The problem at this site is to cover a chemically mixed surface with a small helical protein. The target, an AAA+ ATPase domain-containing protein from leotiomyceta, presents nonpolar strand residues beside helices and loops that carry charged and polar groups. A minibinder has to bury the former without leaving the latter stranded, away from water and without a partner.

Target sequence: MAGKSLILLLCGPPGVGKTLTAESAAERTKTPLYTLSAGDLGTNADQVEHSLSQALEMCALWKSVMLIDEADVFLETRKTDNLERNELVSVFLRLLEYYKGLLFLTTNRVSAIDTAFESRIDLIIPYGDLDQTARRQVWVNFANILVGGTHELGDADFDELSRRELNGRQIKNAVKTALMLADSEGKKLQMEHLKIVLEVRRRAAEYLRQG

Starting binder, 94 residues: LFEKLLDNVEKFFEKRKDEFDDEFKERFEKLLERLKELLKKRERNRRNGEDDEERRENLEAIYSILEGIAVLIVKNWLKRQEERERRERRRRRR

Predicted starting complex, target first:
């Protein structure tokens, strides 16, 4: 009987060490690592099937650790309103069914994984709670970069800000808008300015969800 | 989310534990118990508040355990592949 596959899925927000886990496993087991990004595989299902099938076959033959980074497009729940993506997911499911090697997958999405993958993925490792630390660093970075001088935000402010579930674009925009508000008042950027901007954002998002 | 992490790791181990020798089983169980301790500490700290250094240290410890689990799983898989190949070569020679 041929050997059993080993397929691990690492999921969670960007910047939390998902890829590092796969890289560390390959390094510490002295195993070659072959990395693909989902974007490198082309744009249509036939091209993706050909390219991915060749990569998987090569990795199985050489007993390499394969890492497919940012595999979101291949793992998404199939929906009636996105037939092209459904075809990619179906191709990937087929290829995983026959893969006999070692594979790491990374995704930024925990809740959007098609249920058909539950039987094909051996272990799912979510990193969800780890993203608050990464968000804090993003807030610190943008506050320091965009202000160009000094601001009045402290560690407690950044801790509070990091608990809000925002992506990097939203954080950047919030800092930019809050800085404009502070400048219009002739003040340095303060937590009060960010609270105002974030409340306006919250109300706008609530309005759009309601209609 | 971390509750789902523990459940996933335990399910993986129970499903495939016969693929582990006794030494790897013991190592896996030790890592799993340590993961449980760190996750309980993280939940208490989120409810009670903690300074940033304690939070960072706890998260780094969780990362280290997750890497250890991944390394152990990969080592075991590679060992089983190598053993299977050795048995096949012996059969062909005989």
């Amino acid at each position: 009987m041929a050997g059993k596959s080993l397929i691990l899925l690492l999921c969670g927000p960007p910047g939390v060490g998902k890829t590092l886990t796969a890289e560390s496993a390959a390094e510490r087991t002295k195993t070659p690592l072959y990395t693909l990004s989902a974007g490198d595989l082309g744009t249509n299902a036939d091209q993706v099937e050909h390219s991915l099938s060749q990569a998987l076959e090569m990795c199985a033959l050489w007993k390499s650790v394969m890492l497919i980074d940012e595999a979101d497009v291949f793992l998404e729940t199939r929906k009636t309103d996105n037939l092209e993506r459904n075809e990619l997911v179906s191709v990937f499911l087929r290829l995983l069914e026959y893969y006999k090697g070692l594979l790491f997958l990374t995704t930024n999405r925990v809740s959007a994984i098609d249920t058909a993958f539950e039987s094909r993925i051996d272990l799912i490792i979510p990193y969800g709670d780890l993203d608050q630390t990464a968000r804090r660093q993003v807030w610190v970075n943008f506050a320091n970069i965009l202000v160009g001088g000094t601001h009045e935000l402290g560690d407690a402010d950044f801790d509070e800000l990091s608990r809000r579930e925002l992506n990097g674009r939203q954080i950047k925009n919030a800092v930019k808008t809050a800085l404009m508000l502070a400048d219009s008042e002739g003040k340095k950027l303060q937590m009060e300015h960010l609270k105002i901007v974030l409340e306006v954002r919250r109300r706008a998002a609530e309005y759009l969800r309601q209609g | 989310l971390f509750e789902k992490l523990l459940d996933n790791v335990e399910k993986f181990f129970e499903k495939r534990k016969d693929e582990f020798d006794d030494e790897f089983k013991e190592r896996f169980e030790k890592l799993l118990e340590r993961l449980k301790e760190l996750l309980k500490k993280r939940e208490r700290n989120r409810r009670n508040g903690e300074d940033d250094e304690e939070r960072r240290e706890n998260l780094e410890a969780i990362y280290s355990i997750l890497e250890g689990i991944a390394v152990l799983i990969v080592k075991n898989w590679l060992k089983r592949q190598e053993e299977r190949e050795r048995r096949e070569r012996r059969r062909r020679r005989r």

All structures and binding verdicts here come from computation, with nothing measured. At the start, the binder's first helix lies along target D122 to P126, and its third helix runs past target S24 to T29 and over L6, L102 and F104. Each step alters the parent sequence, meaning the best binder so far, and is judged against it.

Step 1 combines N8->H and V74->I, and the pair is predicted to impair binding. Binder N8 hydrogen-bonds to the backbone of target I124, whereas histidine only rests against I124 and P126. In the third helix, isoleucine keeps valine's contacts with target T29 and L102 but trades F104 for A25, and nearby binder W77 loses its hydrogen bond to the backbone of target K4. The lost bonds or the extra bulk could be responsible. Neither change is kept.

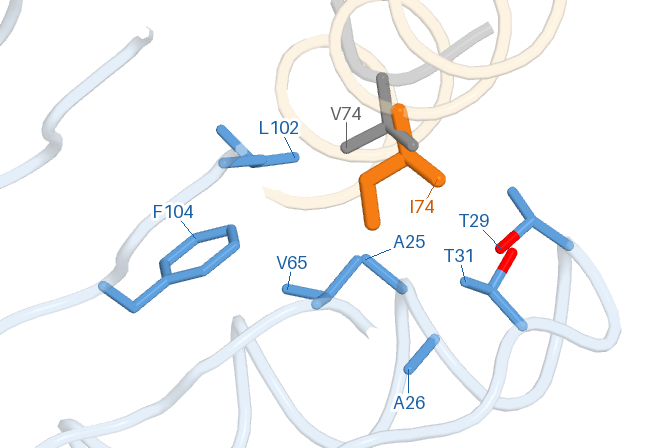
V74->I among target A25, T29, L102 and F104, with the old side chain in gray, the new one in orange and target residues in blue. Here and below, any dashes link polar atoms that lie close in one sampled model; only those that persist from model to model count as bonds in the text.

Step 2, W77->V with R84->I, is computed to be unfavorable. The tryptophan spans target L6, G101 and L102 and bonds to the backbone of K4. Valine hardly reaches the two leucines and has no side-chain donor, which plausibly explains the decline, although position 84 also shifts from target G3 to A2. The parent sequence stands.

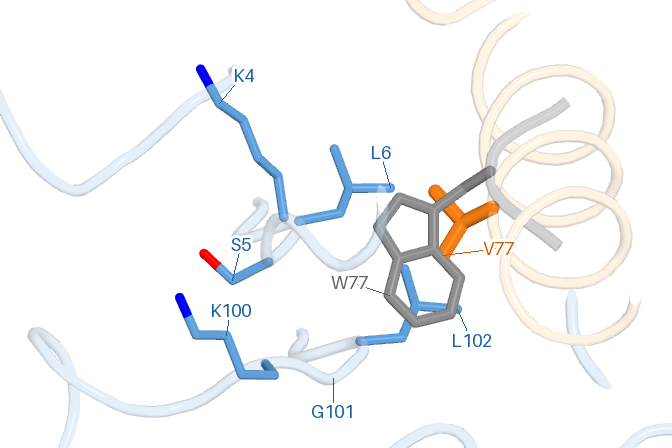
W77->V beside target K4, L6, G101 and L102.

In step 3, E67->T and V74->L are together predicted to be very harmful and are dropped. In the parent sequence, binder E67 lies against target S24, and V74 sits among target T29, L102 and F104. The variant cannot be placed reliably on the target, so there are no new contacts to interpret. Leucine may fit poorly where valine sat, but the threonine could equally be at fault.

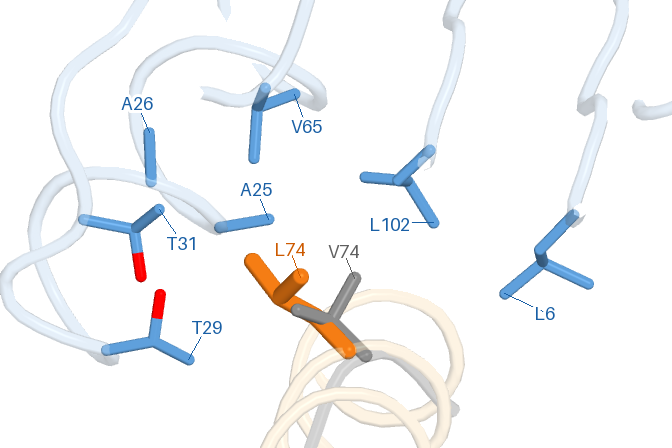
V74->L near target A25, T29, V65 and L102.

Step 4 makes the single change E67->V, and predicted binding is improved. Valine keeps the contact with target S24 and adds R28. An arginine might seem to call for glutamate, but its long hydrocarbon stem also offers a surface for a small nonpolar group, which is cheaper to bury than a carboxylate. Binder R56 and E60 also come to touch target T133 and Q137, while binder R42 loses its salt bridge to target D129. This variant becomes the parent sequence.

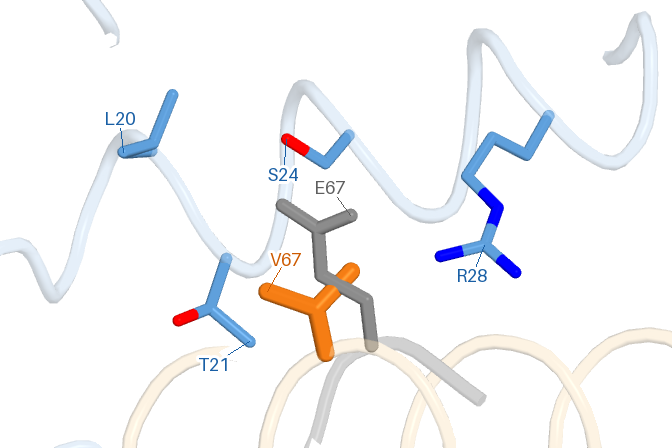
E67->V next to target T21, S24 and R28.

Step 5 brings L1->N, F12->L and R56->A, a set computed to be strongly unfavorable. Binder F12 covers target L6, D122 and L123, while leucine only grazes D122. Position 1 loses a marginal contact with target P126, and position 56 nearly lets go of target T133. The missing ring is a likely cause, though its effect is not isolated. All three changes are discarded.

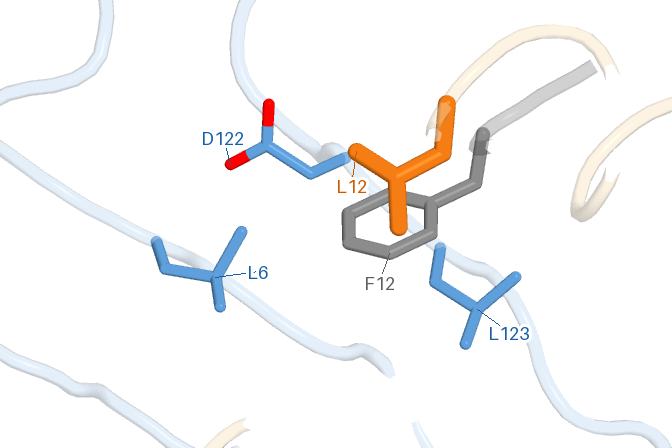
F12->L facing target L6, D122 and L123.

With R55->K in step 6, predicted binding is essentially unchanged. The arginine just brushes target D131 and T133, and lysine makes no lasting contact. A charge-preserving swap at the rim apparently has little to disturb, and the parent sequence keeps R55.

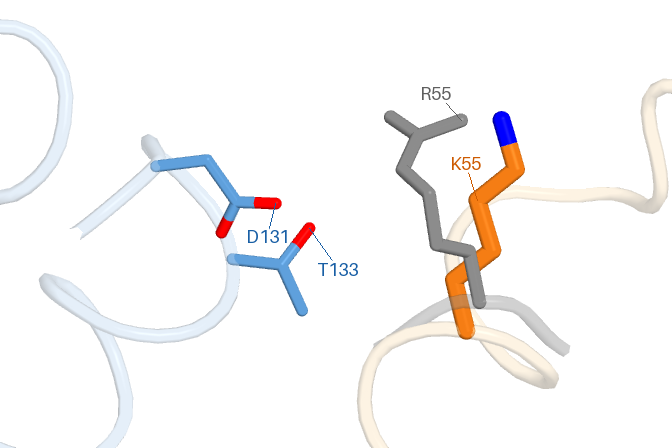
R55->K near target D131 and T133.

Step 7, R16->F, is predicted to be harmless but brings no gain, so it is not adopted. Arginine forms a salt bridge with target D122 and a hydrogen bond to the backbone of S5, but it also lies close to the positive charge of target K4. Phenylalanine simply leans on D122. Giving up the attractions and the repulsion together may roughly cancel.

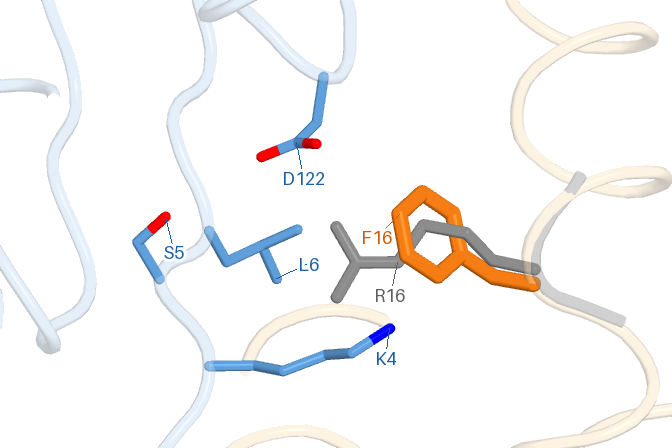
R16->F beside target K4, S5 and D122.

Step 8 pairs W77->Y with L78->F and is predicted to improve binding. Tyrosine retains the hydrogen bond to the target K4 backbone and the contacts with L6, G101 and L102, and it now lies against K4 as well. At position 78, leucine scarcely meets target T29 and T31, whereas phenylalanine reaches T31, K63, S64, V65 and L102. Filling this underused patch seems the likeliest source of the gain, even as contacts with target T133, Q137 and G3 fade, but neither change is tested alone. Both enter the parent sequence.

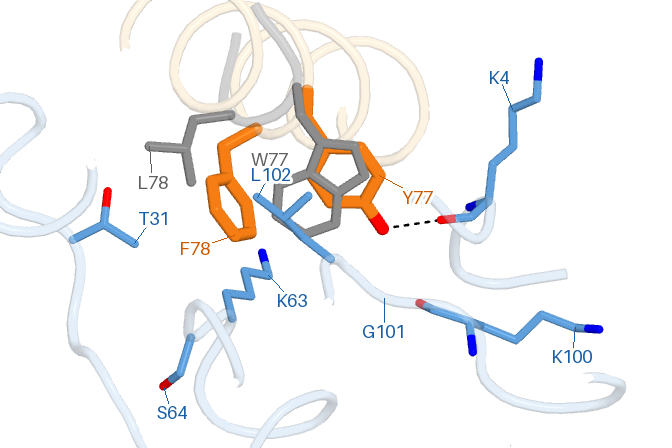
W77->Y and L78->F among target K4, T31, K63, S64, G101 and L102.

After A70->V in step 9, predicted binding stays about level. Alanine already touches target F104. Valine adds target T21, but binder I73 loses contact with target L8, so the extra bulk may only redistribute the packing. A70 remains.

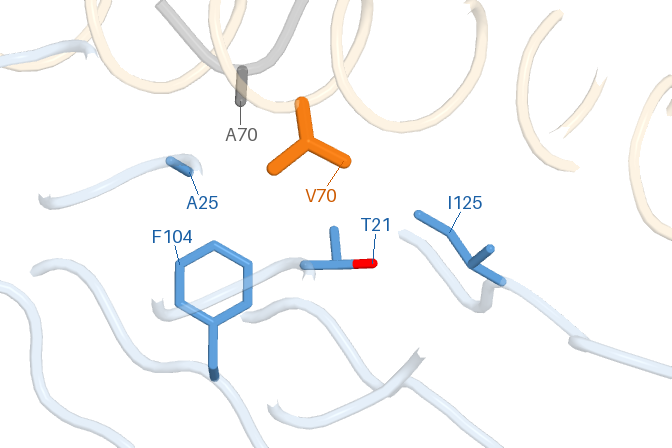
A70->V near target T21, A25 and F104.

Step 10 introduces L1->G, L5->A and E50->A, which together are computed to be favorable. Binder L1 lies on target P126 and G128, and glycine only skims that segment. Alanine at position 5 keeps target P126 but gives up I125, while binder K4 now reaches P126 and binder V9 reaches I125. Smaller side chains may let the first helix settle differently against the strand. Position 50 has no stable target contact in either form, so contacts cannot reveal its part. All three changes are carried forward.

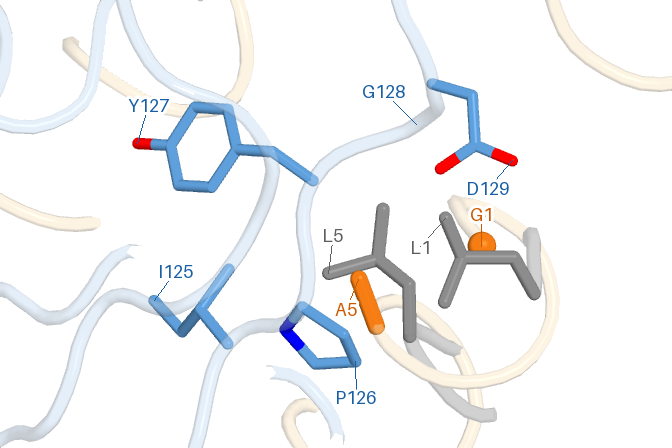
L1->G and L5->A along target I125, P126, Y127 and G128.

Step 11 tries R16->F on the updated parent sequence, and predicted binding is about the same. The salt bridge to target D122 and the repulsion from target K4 both go, and the ring turns to target M1. Binder E19 and F20 also meet M1, while E19 loses its salt bridge to target K4. These exchanges seem to balance, and R16 is retained.

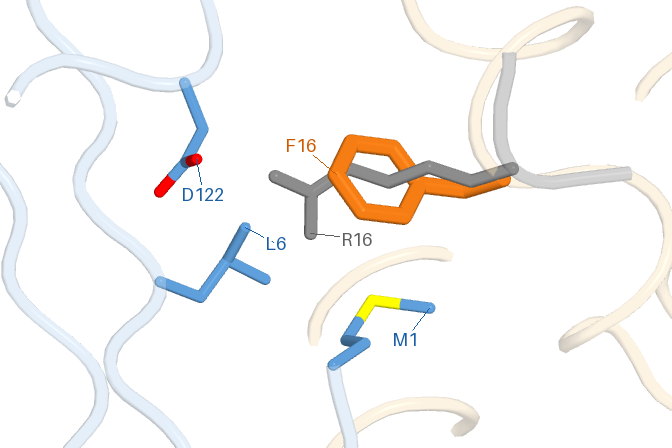
R16->F with target M1, L6 and D122.

Step 12, Y77->N with R84->Y, is predicted to impair binding severely. Of the tyrosine's contacts with target K4, L6, G101 and L102, asparagine keeps only L6, and the backbone hydrogen bond disappears. Position 84 is marginal before and after. As with valine in step 2, a short side chain at 77 appears unable to span the patch, although both steps also alter R84. The parent sequence is left as it is.

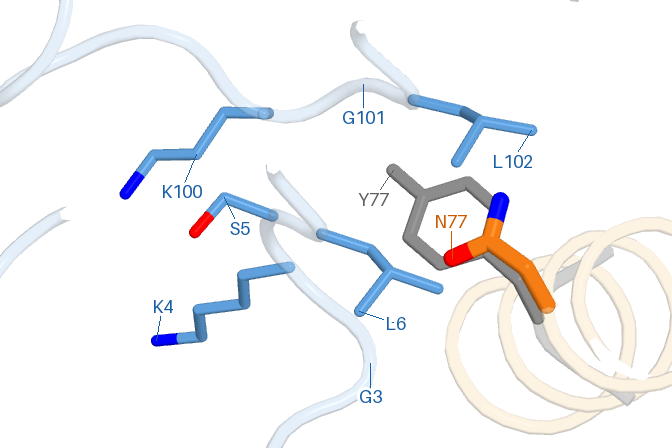
Y77->N near target K4, L6, G101 and L102.

For F12->H and R56->S in step 13, predicted binding is sharply reduced. Histidine holds on to target L123 but loses L6 and D122, and serine leaves target T133. A smaller, more polar ring is probably a poor cover for the two leucines, though the loss at 56 may contribute. Neither is taken forward.

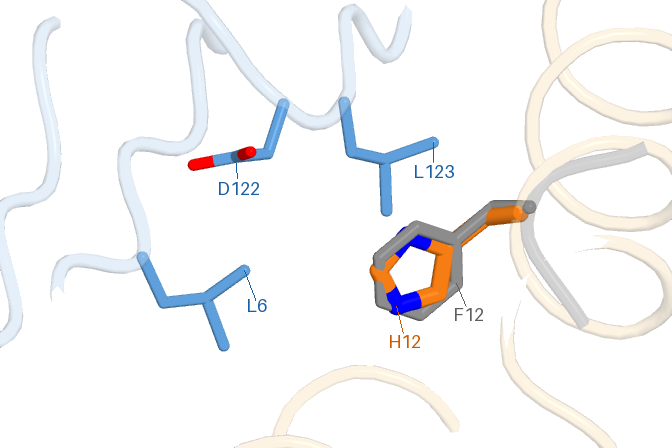
F12->H opposite target L6, D122 and L123.

Step 14 applies F12->N, R56->N and E88->I, and the combination is computed to be highly unfavorable. No trustworthy bound arrangement emerges. In the parent sequence, F12 covers target L6, D122 and L123, R56 touches target T133, and E88 has no regular partner. Replacing the ring with a small amide could undo the first helix's hold, but this is only an inference. The variant is set aside.

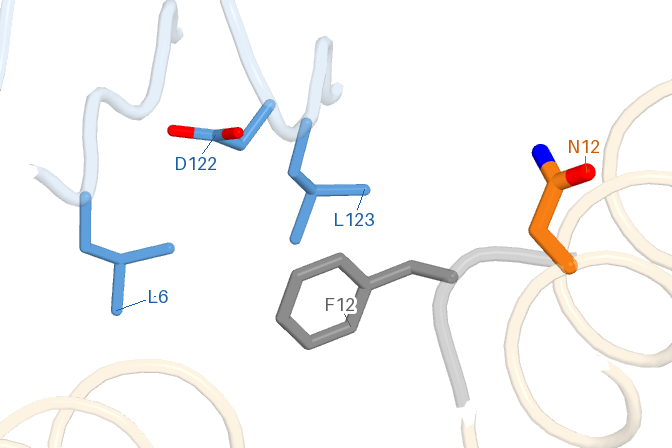
F12->N near target L6, D122 and L123, with the variant laid onto the earlier design's pose.

In step 15, A5->W plus A70->V is predicted to be very harmful. Tryptophan touches only target P126, as alanine does, while binder F2 loses target Y127 and G128 and binder V9 loses I125. Valine at 70 firms up light contacts with target T21 and F104. Since A70->V alone is neutral on an earlier parent sequence, suspicion falls on the indole, which may push the first helix out of place. Both alanines stay.

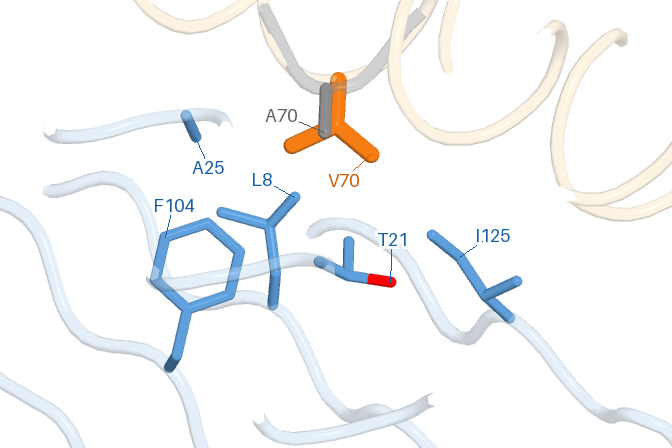
A70->V among target L8, T21, A25, F104 and I125.

Step 16 changes the binder by K4->E and F12->E, and predicted binding is greatly reduced. Position 4 releases target P126, and glutamate at 12 barely reaches target D122 and L123. The hydrogen bond from binder N8 to the target I124 backbone also goes. A carboxylate is chemically ill suited to a spot between leucines and an aspartate, though both changes could be loosening this helix. They are rejected.

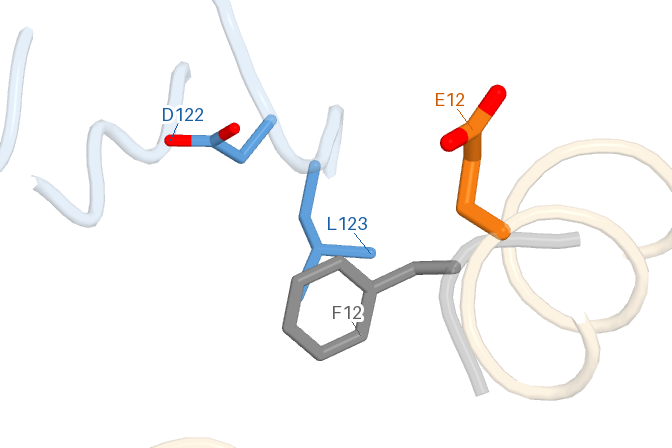
F12->E beside target D122 and L123, with the old binder laid onto the new pose.

Step 17 joins V67->R with F78->L and is computed to be unfavorable. Arginine keeps target T21 and S24 and adds L20, but leaves R28, whose charge it shares. Leucine at 78 touches only target T29, in place of the ring's spread over T31, K63, V65 and L102. This agrees with the readings of steps 4 and 8 without separating the two effects. V67 and F78 are kept.

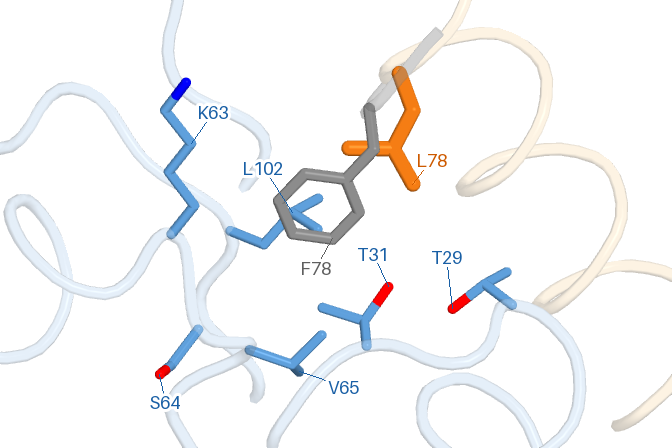
F78->L near target T29, T31, K63, V65 and L102.

Step 18, F12->Y with F24->R, is predicted to be harmless, with no clear benefit. Tyrosine still covers target L6 and L123, though not D122, and binder position 24 has no persistent target contact either way. Keeping a six-membered aromatic ring seems to preserve what matters at 12. The parent sequence is not replaced.

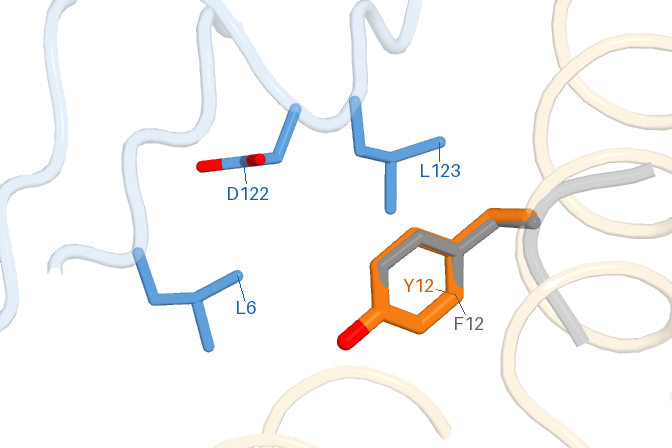
F12->Y against target L6, D122 and L123.

The best design overall is the one from step 10, carrying L1->G, L5->A, E50->A, E67->V, W77->Y and L78->F. Its modelled interface is confident, and its predicted binding is much better than that of the starting binder.

Final sequence: GFEKALDNVEKFFEKRKDEFDDEFKERFEKLLERLKELLKKRERNRRNGADDEERRENLEAIYSILVGIAVLIVKNYFKRQEERERRERRRRRR

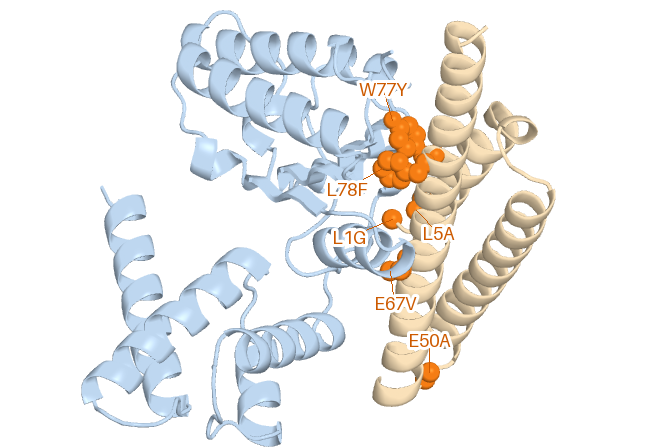
The whole final complex, with the target in pale blue, the binder in pale orange and the side chains that differ from the start as orange spheres.

For this target, the predictions favor aromatic coverage from both contacting helices, with compact side chains nearby. On the binder's first helix, that means phenylalanine or tyrosine at 12 over target L6 and L123, asparagine at 8 bonding to the I124 backbone, and small residues at 1 and 5 beside P126. On the third helix, they favor valine at 67 against target S24 and R28, valine at 74 among T29, L102 and F104, a large hydrogen-bonding aromatic at 77 reaching the target K4 backbone, and phenylalanine at 78 over T31, K63, V65 and L102. Only the preference at 67 rests on a gain from a single change, and the others are inferred from combinations.

The predictions argue against smaller or charged replacements at binder position 12, short side chains at 77, tryptophan at 5, larger aliphatic residues at 74 and charge at 67. Positions 16, 55 and 70 tolerate the single changes tried, and even the salt bridge from binder R16 to target D122 can be traded for nonpolar contact at no clear predicted cost.